# Designing a nanobody against an Acidimicrobiia anti-sigma factor

Target, an anti-sigma factor from Acidimicrobiia: MSEHPTAESGPPQRTVGLEIPAEFRFVSMARVAAASLAAELDPAIDDLEDLRVAVNELVGILVEAAEGGTILIRMWIEERTIHVSGRCLGEWAPTEPDQLARRILDATVDHHEIGDGAFRMLTHLSAE

Starting nanobody, numbered sequentially rather than by an antibody scheme: QVQLVESGGGLVQAGGSLRLSCAASGFPIDDFNIAWYRQAPGKEREWVAAIVWGATFIKYADSVKGRFTISRDNAKNTVYLQMNSLKPEDTAVYYCYVGLSYHYWGQGTQVTVSA

Backbone model:
Amino acid sequence: MSEHPTAESGPPQRTVGLEIPAEFRFVSMARVAAASLAAELDPAIDDLEDLRVAVNELVGILVEAAEGGTILIRMWIEERTIHVSGRCLGEWAPTEPDQLARRILDATVDHHEIGDGAFRMLTHLSAE
Amino acid sequence: QVQLVESGGGLVQAGGSLRLSCAASGFPIDDFNIAWYRQAPGKEREWVAAIVWGATFIKYADSVKGRFTISRDNAKNTVYLQMNSLKPEDTAVYYCYVGLSYHYWGQGTQVTVSA
């Protein structure tokens, strides 16, 4: 029986993955999953609401860009930072987020990147 | 069919108040991000305020913070912009905009603030 700990070396021990159809009616599943994962840290209510808003926007942008198919979403926590990434698994059209979307994301997460049919974001979850 | 119709603009003296309305049809406003923009003559259209789905996220441009309030009435499918302590530099055509997934602009309503 091996007793060696490698606990800190594995990147996503709490990775949640989901694959949704590229349709707006399924975006809420990504919001619920992200909020459920974040809730393990007992975050401030405002941070949790910001997270829901940001995930809705980012996944919605991919749904709009997709030309059918599915979206793969991954989310995980490192310390008190939640990470969310998404990408179109099928074809997609280049689509720029509009100014409103960019303002929402700038106001709700610490970092976001969008492009090439994908996004990633991260944000710190303050203790309640 | 998506429509946004602004109303409530007009002429008002500096220091006065106006309330703008953005009546939406073709979609429930509670499920979408709605924003107010404005455009003064010879200027680019600038963002003023936004209210995000679920009413949990509201943001304002620095130039209007403390003076303007965005809100909505889901039963009337309408977003409002209450504008207080108006200044001549608030003079503009005010537009309502729905973002993802429609990206649709209203026709605009004129606000004129006299000194």

All structures and effects on binding described here are computed predictions, not laboratory measurements.

## Candidate 1

In the starting binder, Phe57 rests on target Ala107 and Thr108, Gly99 grazes target Asp98 and Leu100, Leu100 meets target Phe24, Gly60 and Glu64, and Ser101 touches target Phe24. What follows from mutating phenylalanine 57 to tryptophan, glycine 99 to leucine, leucine 100 to phenylalanine and serine 101 to isoleucine?

Result: Predicted affinity is far lower, so the starting design remains the current lead. No reliable binding pose emerges. Four larger side chains may overcrowd the interface.

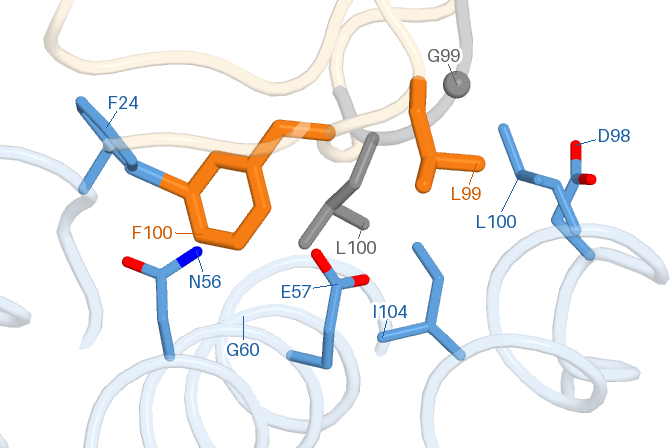
Leucine 100 to phenylalanine and glycine 99 to leucine near target Phe24 and Asp98, with old side chains gray, new ones orange and target residues blue. Only one of the repeated predictions is pictured each time, with dashes for its possible hydrogen bonds; only those that persist from model to model count as bonds in the text.

## Candidate 2

Binder Asn33 hydrogen-bonds to target Glu57 and touches Ile104, binder Thr56 meets target Glu49, and binder Leu100 contacts target Phe24, Gly60 and Glu64. How do asparagine 33 to tyrosine, threonine 56 to tyrosine and leucine 100 to glutamine fare?

Result: The set is predicted to be very harmful and is dropped. The binder's placement is uncertain, though losing the short hydrogen-bonding amide at 33 could contribute.

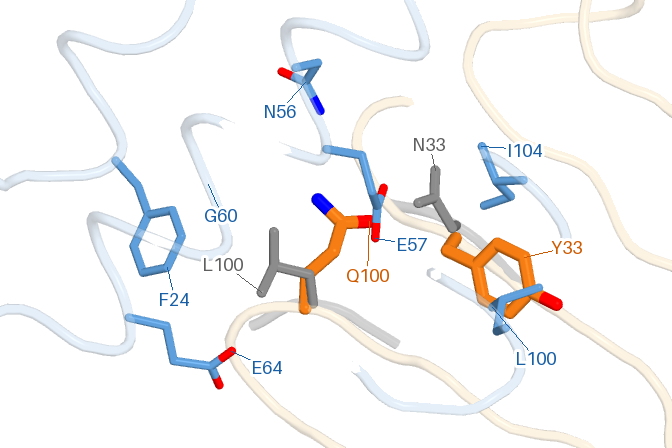
Leucine 100 to glutamine and asparagine 33 to tyrosine, overlaid on the earlier pose near target Phe24 and Glu57.

## Candidate 3

What if the binder changes aspartate 31 to asparagine, threonine 56 to aspartate, phenylalanine 57 to serine and histidine 103 to glutamate? Asp31 has no steady partner, Thr56 meets target Glu49, Phe57 meets target Ala107 and Thr108, and His103 hydrogen-bonds to target Glu64 and Asp98.

Result: The candidate is inferior by the score, and the current lead stays. No dependable pose is available, but the two added acids may repel the target's nearby carboxylates.

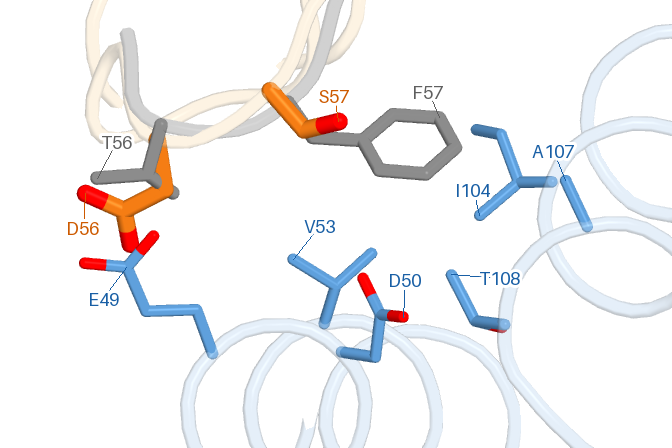
Phenylalanine 57 to serine and threonine 56 to aspartate, overlaid on the earlier pose near target Glu49 and Ala107.

## Candidate 4

Binder Ala35 and Tyr97 lie against target Leu100, which binder Ala50 only brushes. Tyr97 also hydrogen-bonds to target Asp98. What comes of alanine 35 to valine, alanine 50 to methionine and tyrosine 97 to asparagine?

Result: Much lower predicted affinity rules these mutations out. The complex cannot be modelled with confidence; a disturbed fit around target Leu100 is one possible cause.

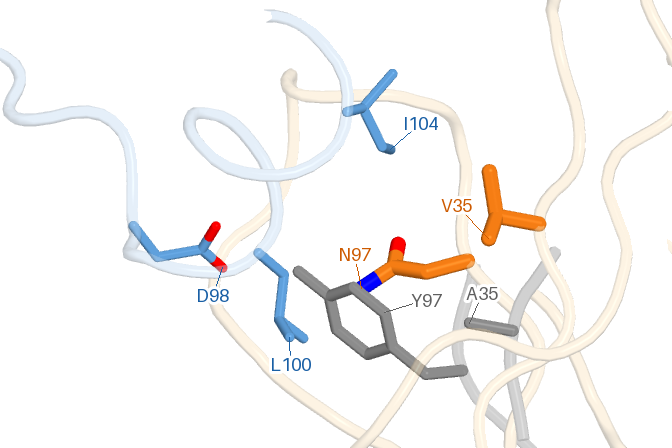
Tyrosine 97 to asparagine and alanine 35 to valine beside target Asp98 and Leu100.

## Candidate 5

Binder Ser101, in the CDR3 loop, touches target Phe24. What does serine 101 to lysine do?

Result: Predicted affinity is far higher, and this becomes the current lead. Lys101 still touches target Phe24, so the contacts do not explain the gain. A positive charge may suit this largely acidic surface, although no salt bridge appears.

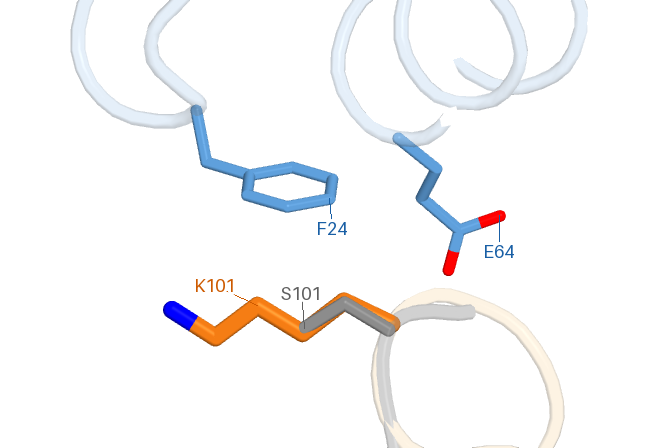
Serine 101 to lysine near target Phe24 and Glu64.

## Candidate 6

In the binder's CDR2, Trp53 contacts target Arg31, Arg52 and Asn56, Ala55 has no steady partner, and Phe57 meets target Ala107 and Thr108. Binder Leu100 touches target Phe24, Glu57, Gly60, Ile61 and Glu64. What happens with tryptophan 53 to arginine, alanine 55 to methionine, phenylalanine 57 to serine and leucine 100 to glycine?

Result: Superior by the score, this candidate becomes the current lead, and the pose shifts. Binder Arg53 forms salt bridges with target Glu57 and Glu64, makes a backbone hydrogen bond with Asn56 and touches Gly60. Binder Met55 lies across target Arg31, Arg52, Val53 and Asn56. Binder Ser57 hydrogen-bonds to target Glu49, and the backbone of Gly100 to target Asp98.

Elsewhere, binder Lys59 gains a salt bridge with target Asp50 and binder Asn33 reaches target Leu100, while binder Tyr37 and Val52 lose target Gln99 and Ile104, respectively. The mutations may cooperate, with methionine taking over tryptophan's patch and glycine leaving room for arginine.

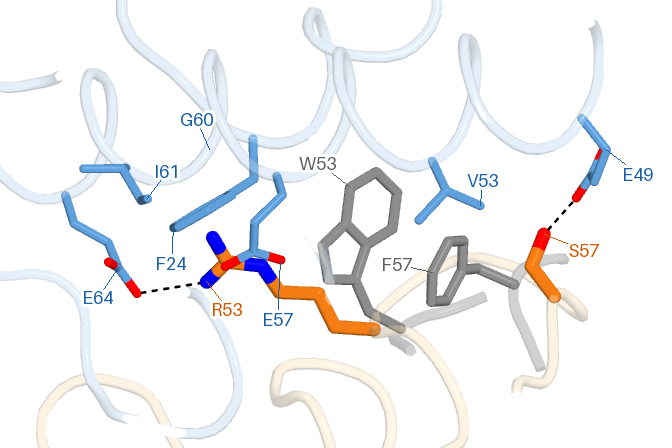
Tryptophan 53 to arginine and phenylalanine 57 to serine near target Glu49, Glu57 and Glu64, with the old binder overlaid on the new pose.

## Candidate 7

Binder Arg53 pairs with target Glu57 and Glu64 and contacts Asn56 and Gly60. How does arginine 53 to tyrosine compare?

Result: This mutation is predicted to be very harmful, so arginine stays. Tyrosine reaches target Phe24 and keeps the backbone bond with Asn56, but both salt bridges vanish. Aromatic packing apparently cannot replace charge pairing here.

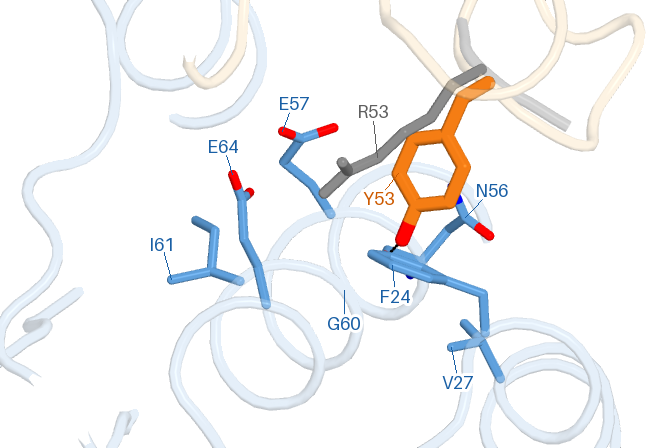
Arginine 53 to tyrosine among target Phe24, Glu57 and Glu64.

## Candidate 8

On the binder, Ile34 grazes target Leu100, Ser57 hydrogen-bonds to target Glu49, Tyr97 rests on target Gln99 and Leu100, and Gly100 has a backbone bond with target Asp98. What is the effect of isoleucine 34 to threonine, serine 57 to glycine, tyrosine 97 to phenylalanine and glycine 100 to serine?

Result: Predicted affinity is lower, and none is kept. Phe97 preserves the ring's contacts and Ser100 adds a hydrogen bond to target Glu64, but Gly57 loses the one to target Glu49. That loss may matter, though no mutation is isolated.

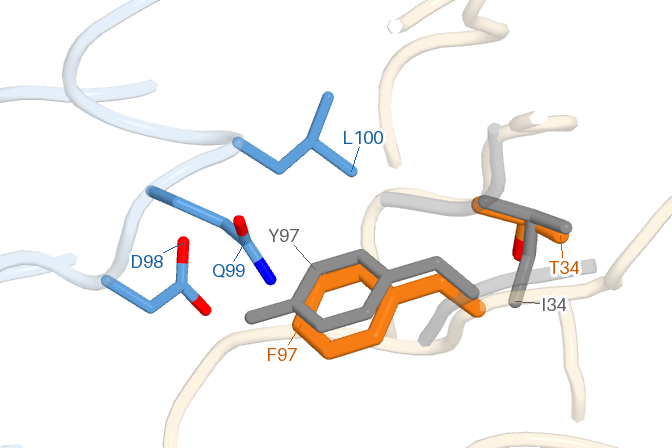
Tyrosine 97 to phenylalanine and isoleucine 34 to threonine near target Gln99 and Leu100.

## Candidate 9

Binder Met55 spans target Arg31, Arg52, Val53 and Asn56. What does methionine 55 to glutamate bring?

Result: By the score it is far inferior, and methionine stays. Glutamate forms a salt bridge with target Arg31 but loses the other three contacts. Broad nonpolar packing seems more valuable here than one charge pair.

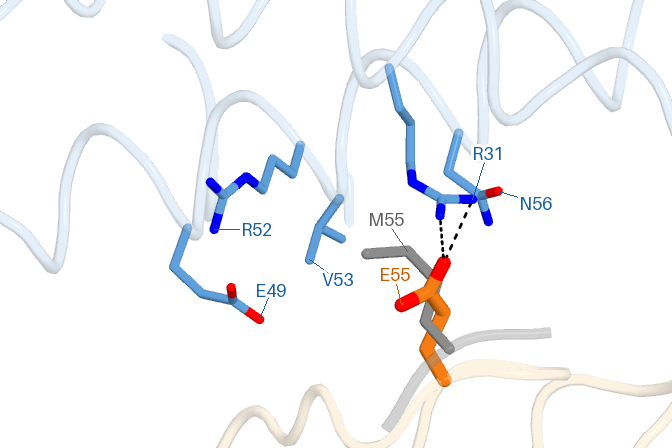
Methionine 55 to glutamate beside target Arg31, Arg52 and Val53.

## Candidate 10

With binder Arg53 bridging target Glu57 and Glu64, what follows from reverting arginine 53 to tryptophan?

Result: The reversion lowers predicted affinity and is discarded. Tryptophan lies against target Phe24, Val27 and Asn56 and hydrogen-bonds to Glu57, but forms no salt bridge. Those contacts may explain why it costs less than tyrosine.

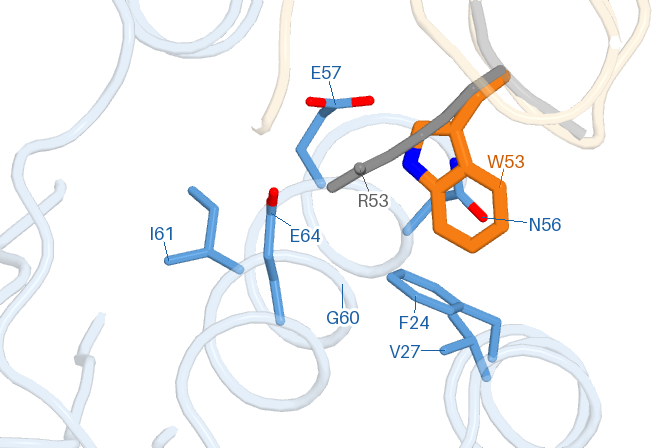
Arginine 53 to tryptophan among target Phe24, Val27 and Glu57.

## Candidate 11

Binder Asn33 hydrogen-bonds to target Glu57 and, like binder Ala35, touches target Leu100. Binder Gly100 bonds to target Asp98. How do asparagine 33 to phenylalanine, alanine 35 to tryptophan and glycine 100 to tryptophan perform?

Result: Together they are predicted to be very harmful, leaving the current lead unchanged. No trustworthy pose emerges, plausibly because three large rings cannot fit where small residues sit.

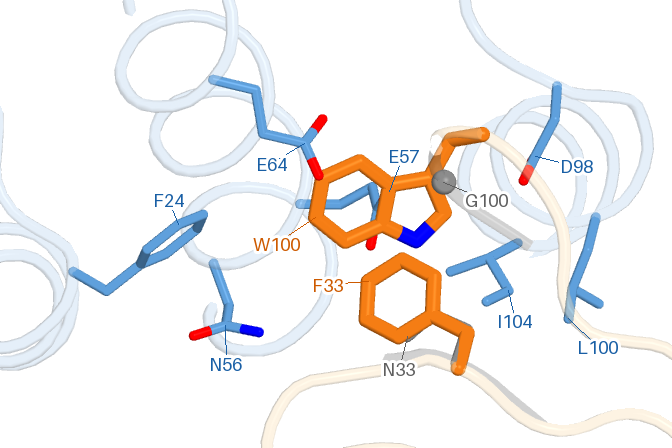
Asparagine 33 to phenylalanine and glycine 100 to tryptophan, overlaid on the earlier pose near target Glu57 and Asp98.

## Candidate 12

What about alanine 35 to tryptophan, methionine 55 to leucine and tyrosine 97 to serine? Binder Ala35 and Tyr97 both meet target Leu100, while binder Met55 covers the patch around target Val53.

Result: The current lead holds, as predicted affinity is much lower. The new contacts are uncertain. Adding bulk at 35 while removing the ring at 97 may spoil the fit around target Leu100, and leucine at 55 cannot be judged separately.

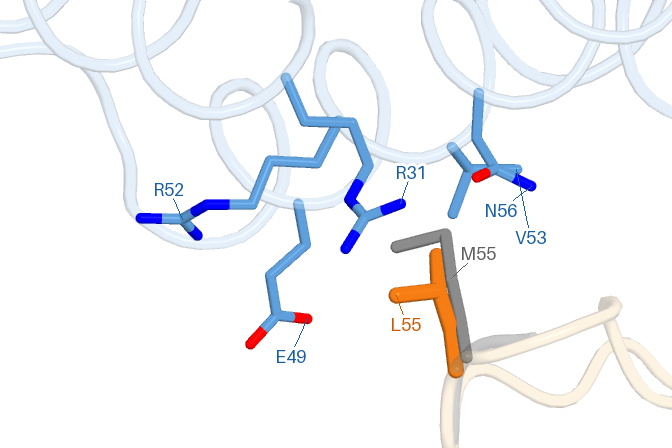
Methionine 55 to leucine near target Arg31, Val53 and Asn56.

## Candidate 13

Binder Asn33 and Arg53 both engage target Glu57, binder Ser57 bonds to target Glu49, and binder Tyr97 rests on target Gln99 and Leu100. Where do asparagine 33 to tryptophan, arginine 53 to leucine, serine 57 to tyrosine and tyrosine 97 to serine take the design?

Result: It ends up far inferior by the score, so the set is dropped. The binder has no reliable placement, perhaps because several partners of the target's glutamates change at once.

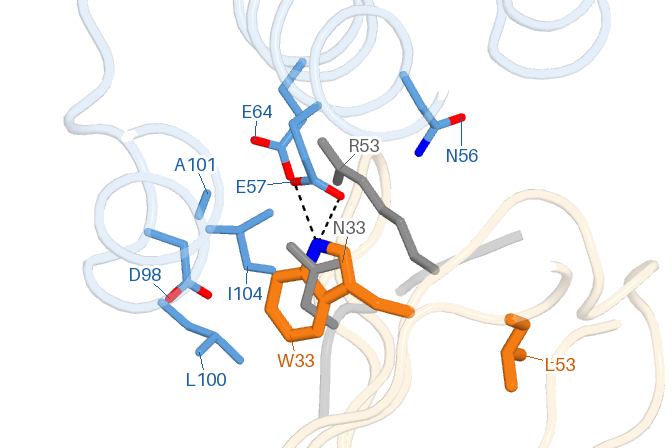
Asparagine 33 to tryptophan and arginine 53 to leucine near target Glu57 and Glu64.

## Candidate 14

Binder Tyr97, in CDR3, lies against target Gln99 and Leu100. What does tyrosine 97 to asparagine do alone?

Result: It is predicted to be harmful, and tyrosine stays. Asparagine loses target Gln99 and only brushes Leu100, while binder Arg53 loses target Gly60. A short polar side chain probably cannot cover the surface that the ring does.

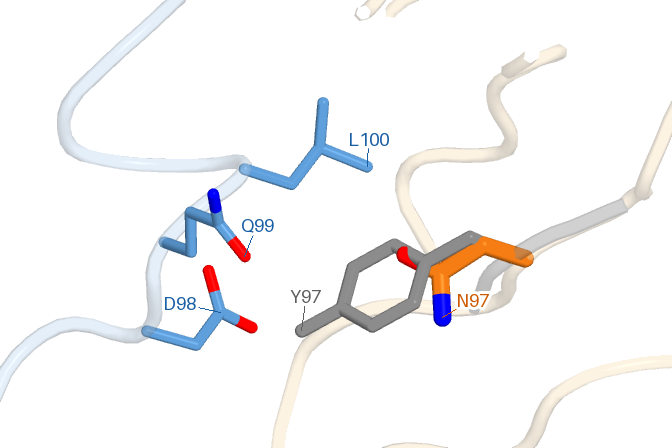
Tyrosine 97 to asparagine beside target Asp98, Gln99 and Leu100.

## Candidate 15

The same binder ring, touching target Gln99 and Leu100, also sits near target Asp98. How does tyrosine 97 to lysine fare?

Result: Predicted affinity is far lower, so the current lead is retained. Lysine makes only glancing contact with target Leu100 and no salt bridge with Asp98. This position appears to need packing more than positive charge.

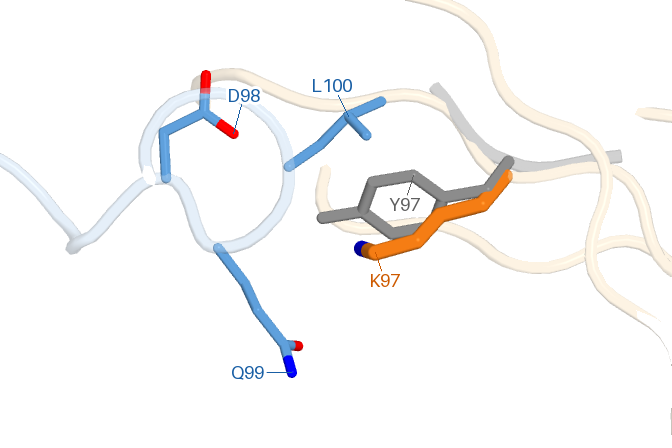
Tyrosine 97 to lysine beside target Asp98, Gln99 and Leu100.

## Candidate 16

Binder Ile34 grazes target Leu100, binder Val52 touches target Val53, and binder Lys101 now has no steady partner. What comes of isoleucine 34 to methionine, valine 52 to isoleucine and lysine 101 to threonine?

Result: The trio is predicted to be helpful and gives the new current lead. Ile52 reaches target Ile104 as well as Val53, whereas Met34 and Thr101 merely skim target Leu100 and Glu64, respectively. Binder His103 loses target Asp98. Isoleucine's extra carbon may fill a hydrophobic gap, but its share of the gain is not isolated.

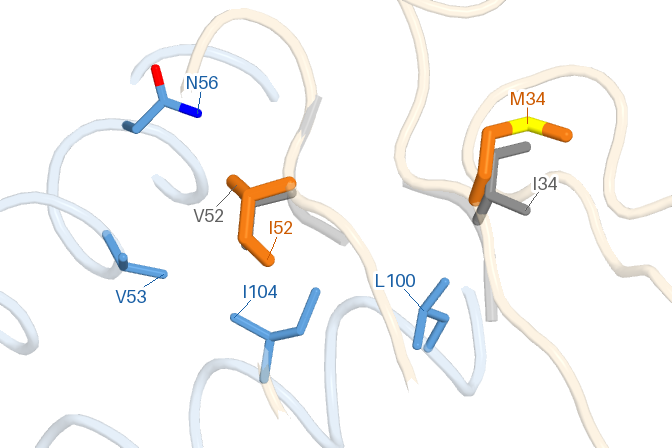
Valine 52 to isoleucine and isoleucine 34 to methionine near target Val53, Leu100 and Ile104.

## Candidate 17

Binder Arg53 pairs with target Glu57 and Glu64, binder Met55 spans target Arg31, Arg52, Val53 and Asn56, and binder Gly100 bonds to target Asp98. What happens with arginine 53 to tryptophan, methionine 55 to isoleucine and glycine 100 to arginine?

Result: Far inferior by the score, the candidate is set aside. Trp53 forfeits both salt bridges, and Ile55 reaches only target Arg31 and Val53. Arg100 keeps the backbone bond and touches target Phe24, while binder Tyr97 loses a hydrogen bond to target Asp98. The relocated arginine finds no acidic partner, which may be why it does not compensate.

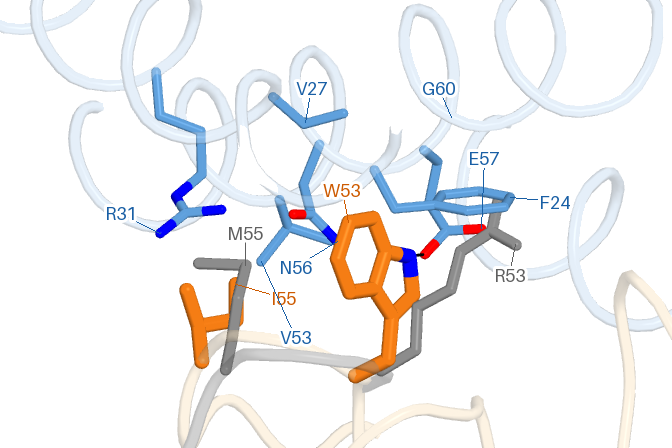
Arginine 53 to tryptophan and methionine 55 to isoleucine near target Arg31, Val53 and Glu57.

## Candidate 18

Binder Asn33 and Arg53 share target Glu57, binder Gly54 brushes target Arg31, and binder Gly100 bonds to target Asp98. What follows from asparagine 33 to glutamate, arginine 53 to glycine, glycine 54 to isoleucine and glycine 100 to serine?

Result: Predicted affinity is much lower, and the current lead stands. No convincing pose is found. Removing arginine while placing an acid near target Glu57 could turn attraction into repulsion.

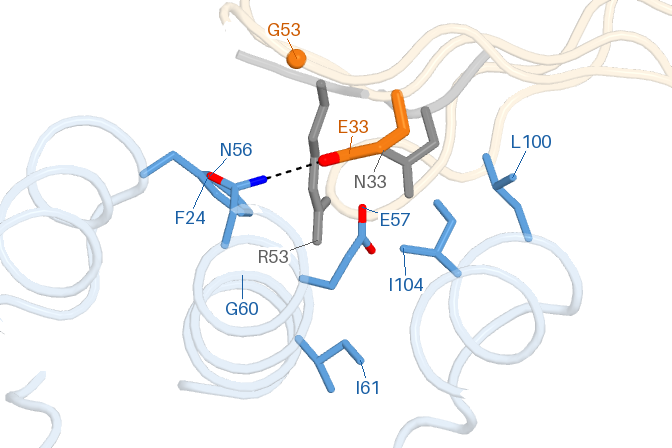
Asparagine 33 to glutamate and arginine 53 to glycine near target Asn56 and Glu57.

## What this target wants from a binder

The best design is candidate 16, with far higher predicted affinity than the start: QVQLVESGGGLVQAGGSLRLSCAASGFPIDDFNMAWYRQAPGKEREWVAAIIRGMTSIKYADSVKGRFTISRDNAKNTVYLQMNSLKPEDTAVYYCYVGGTYHYWGQGTQVTVSA

It differs from the starting binder at Met34, Ile52, Arg53, Met55, Ser57, Gly100 and Thr101.

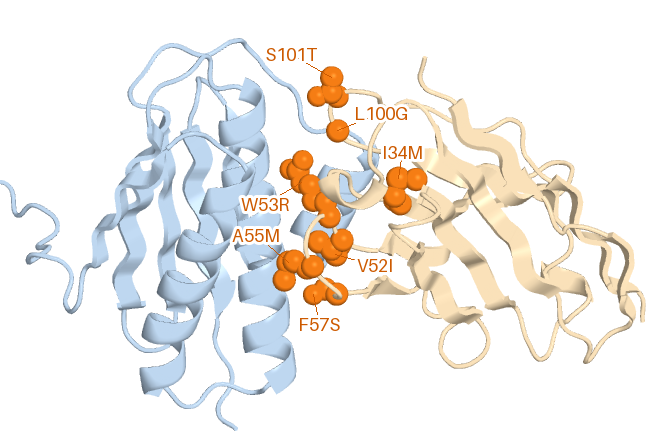
The final complex, with the target pale blue, the binder pale orange and side chains that differ from the start as orange spheres.

Along the target's acidic helix, the predictions favor arginine at binder position 53, where it reaches both Glu57 and Glu64. Binder Asn33, Ser57 and Lys59 add polar contacts with target Glu57, Glu49 and Asp50, respectively, though none is tested alone.

They also favor broad packing: a long, flexible methionine at binder 55 across target Arg31, Arg52, Val53 and Asn56, and an aromatic tyrosine at binder 97 against target Gln99 and Leu100. Evidence from combined mutations suggests a hydrophobic isoleucine at binder 52, between target Val53 and Ile104, and small residues at binder 35 and 100.

The predictions disfavor aromatics in place of Arg53, glutamate at 55, and asparagine or lysine at 97. Combinations that enlarge binder 33 or 35, or add acids near the target's carboxylates, also fare poorly. A nearby opposite charge does not appear to justify giving up a well-packed side chain.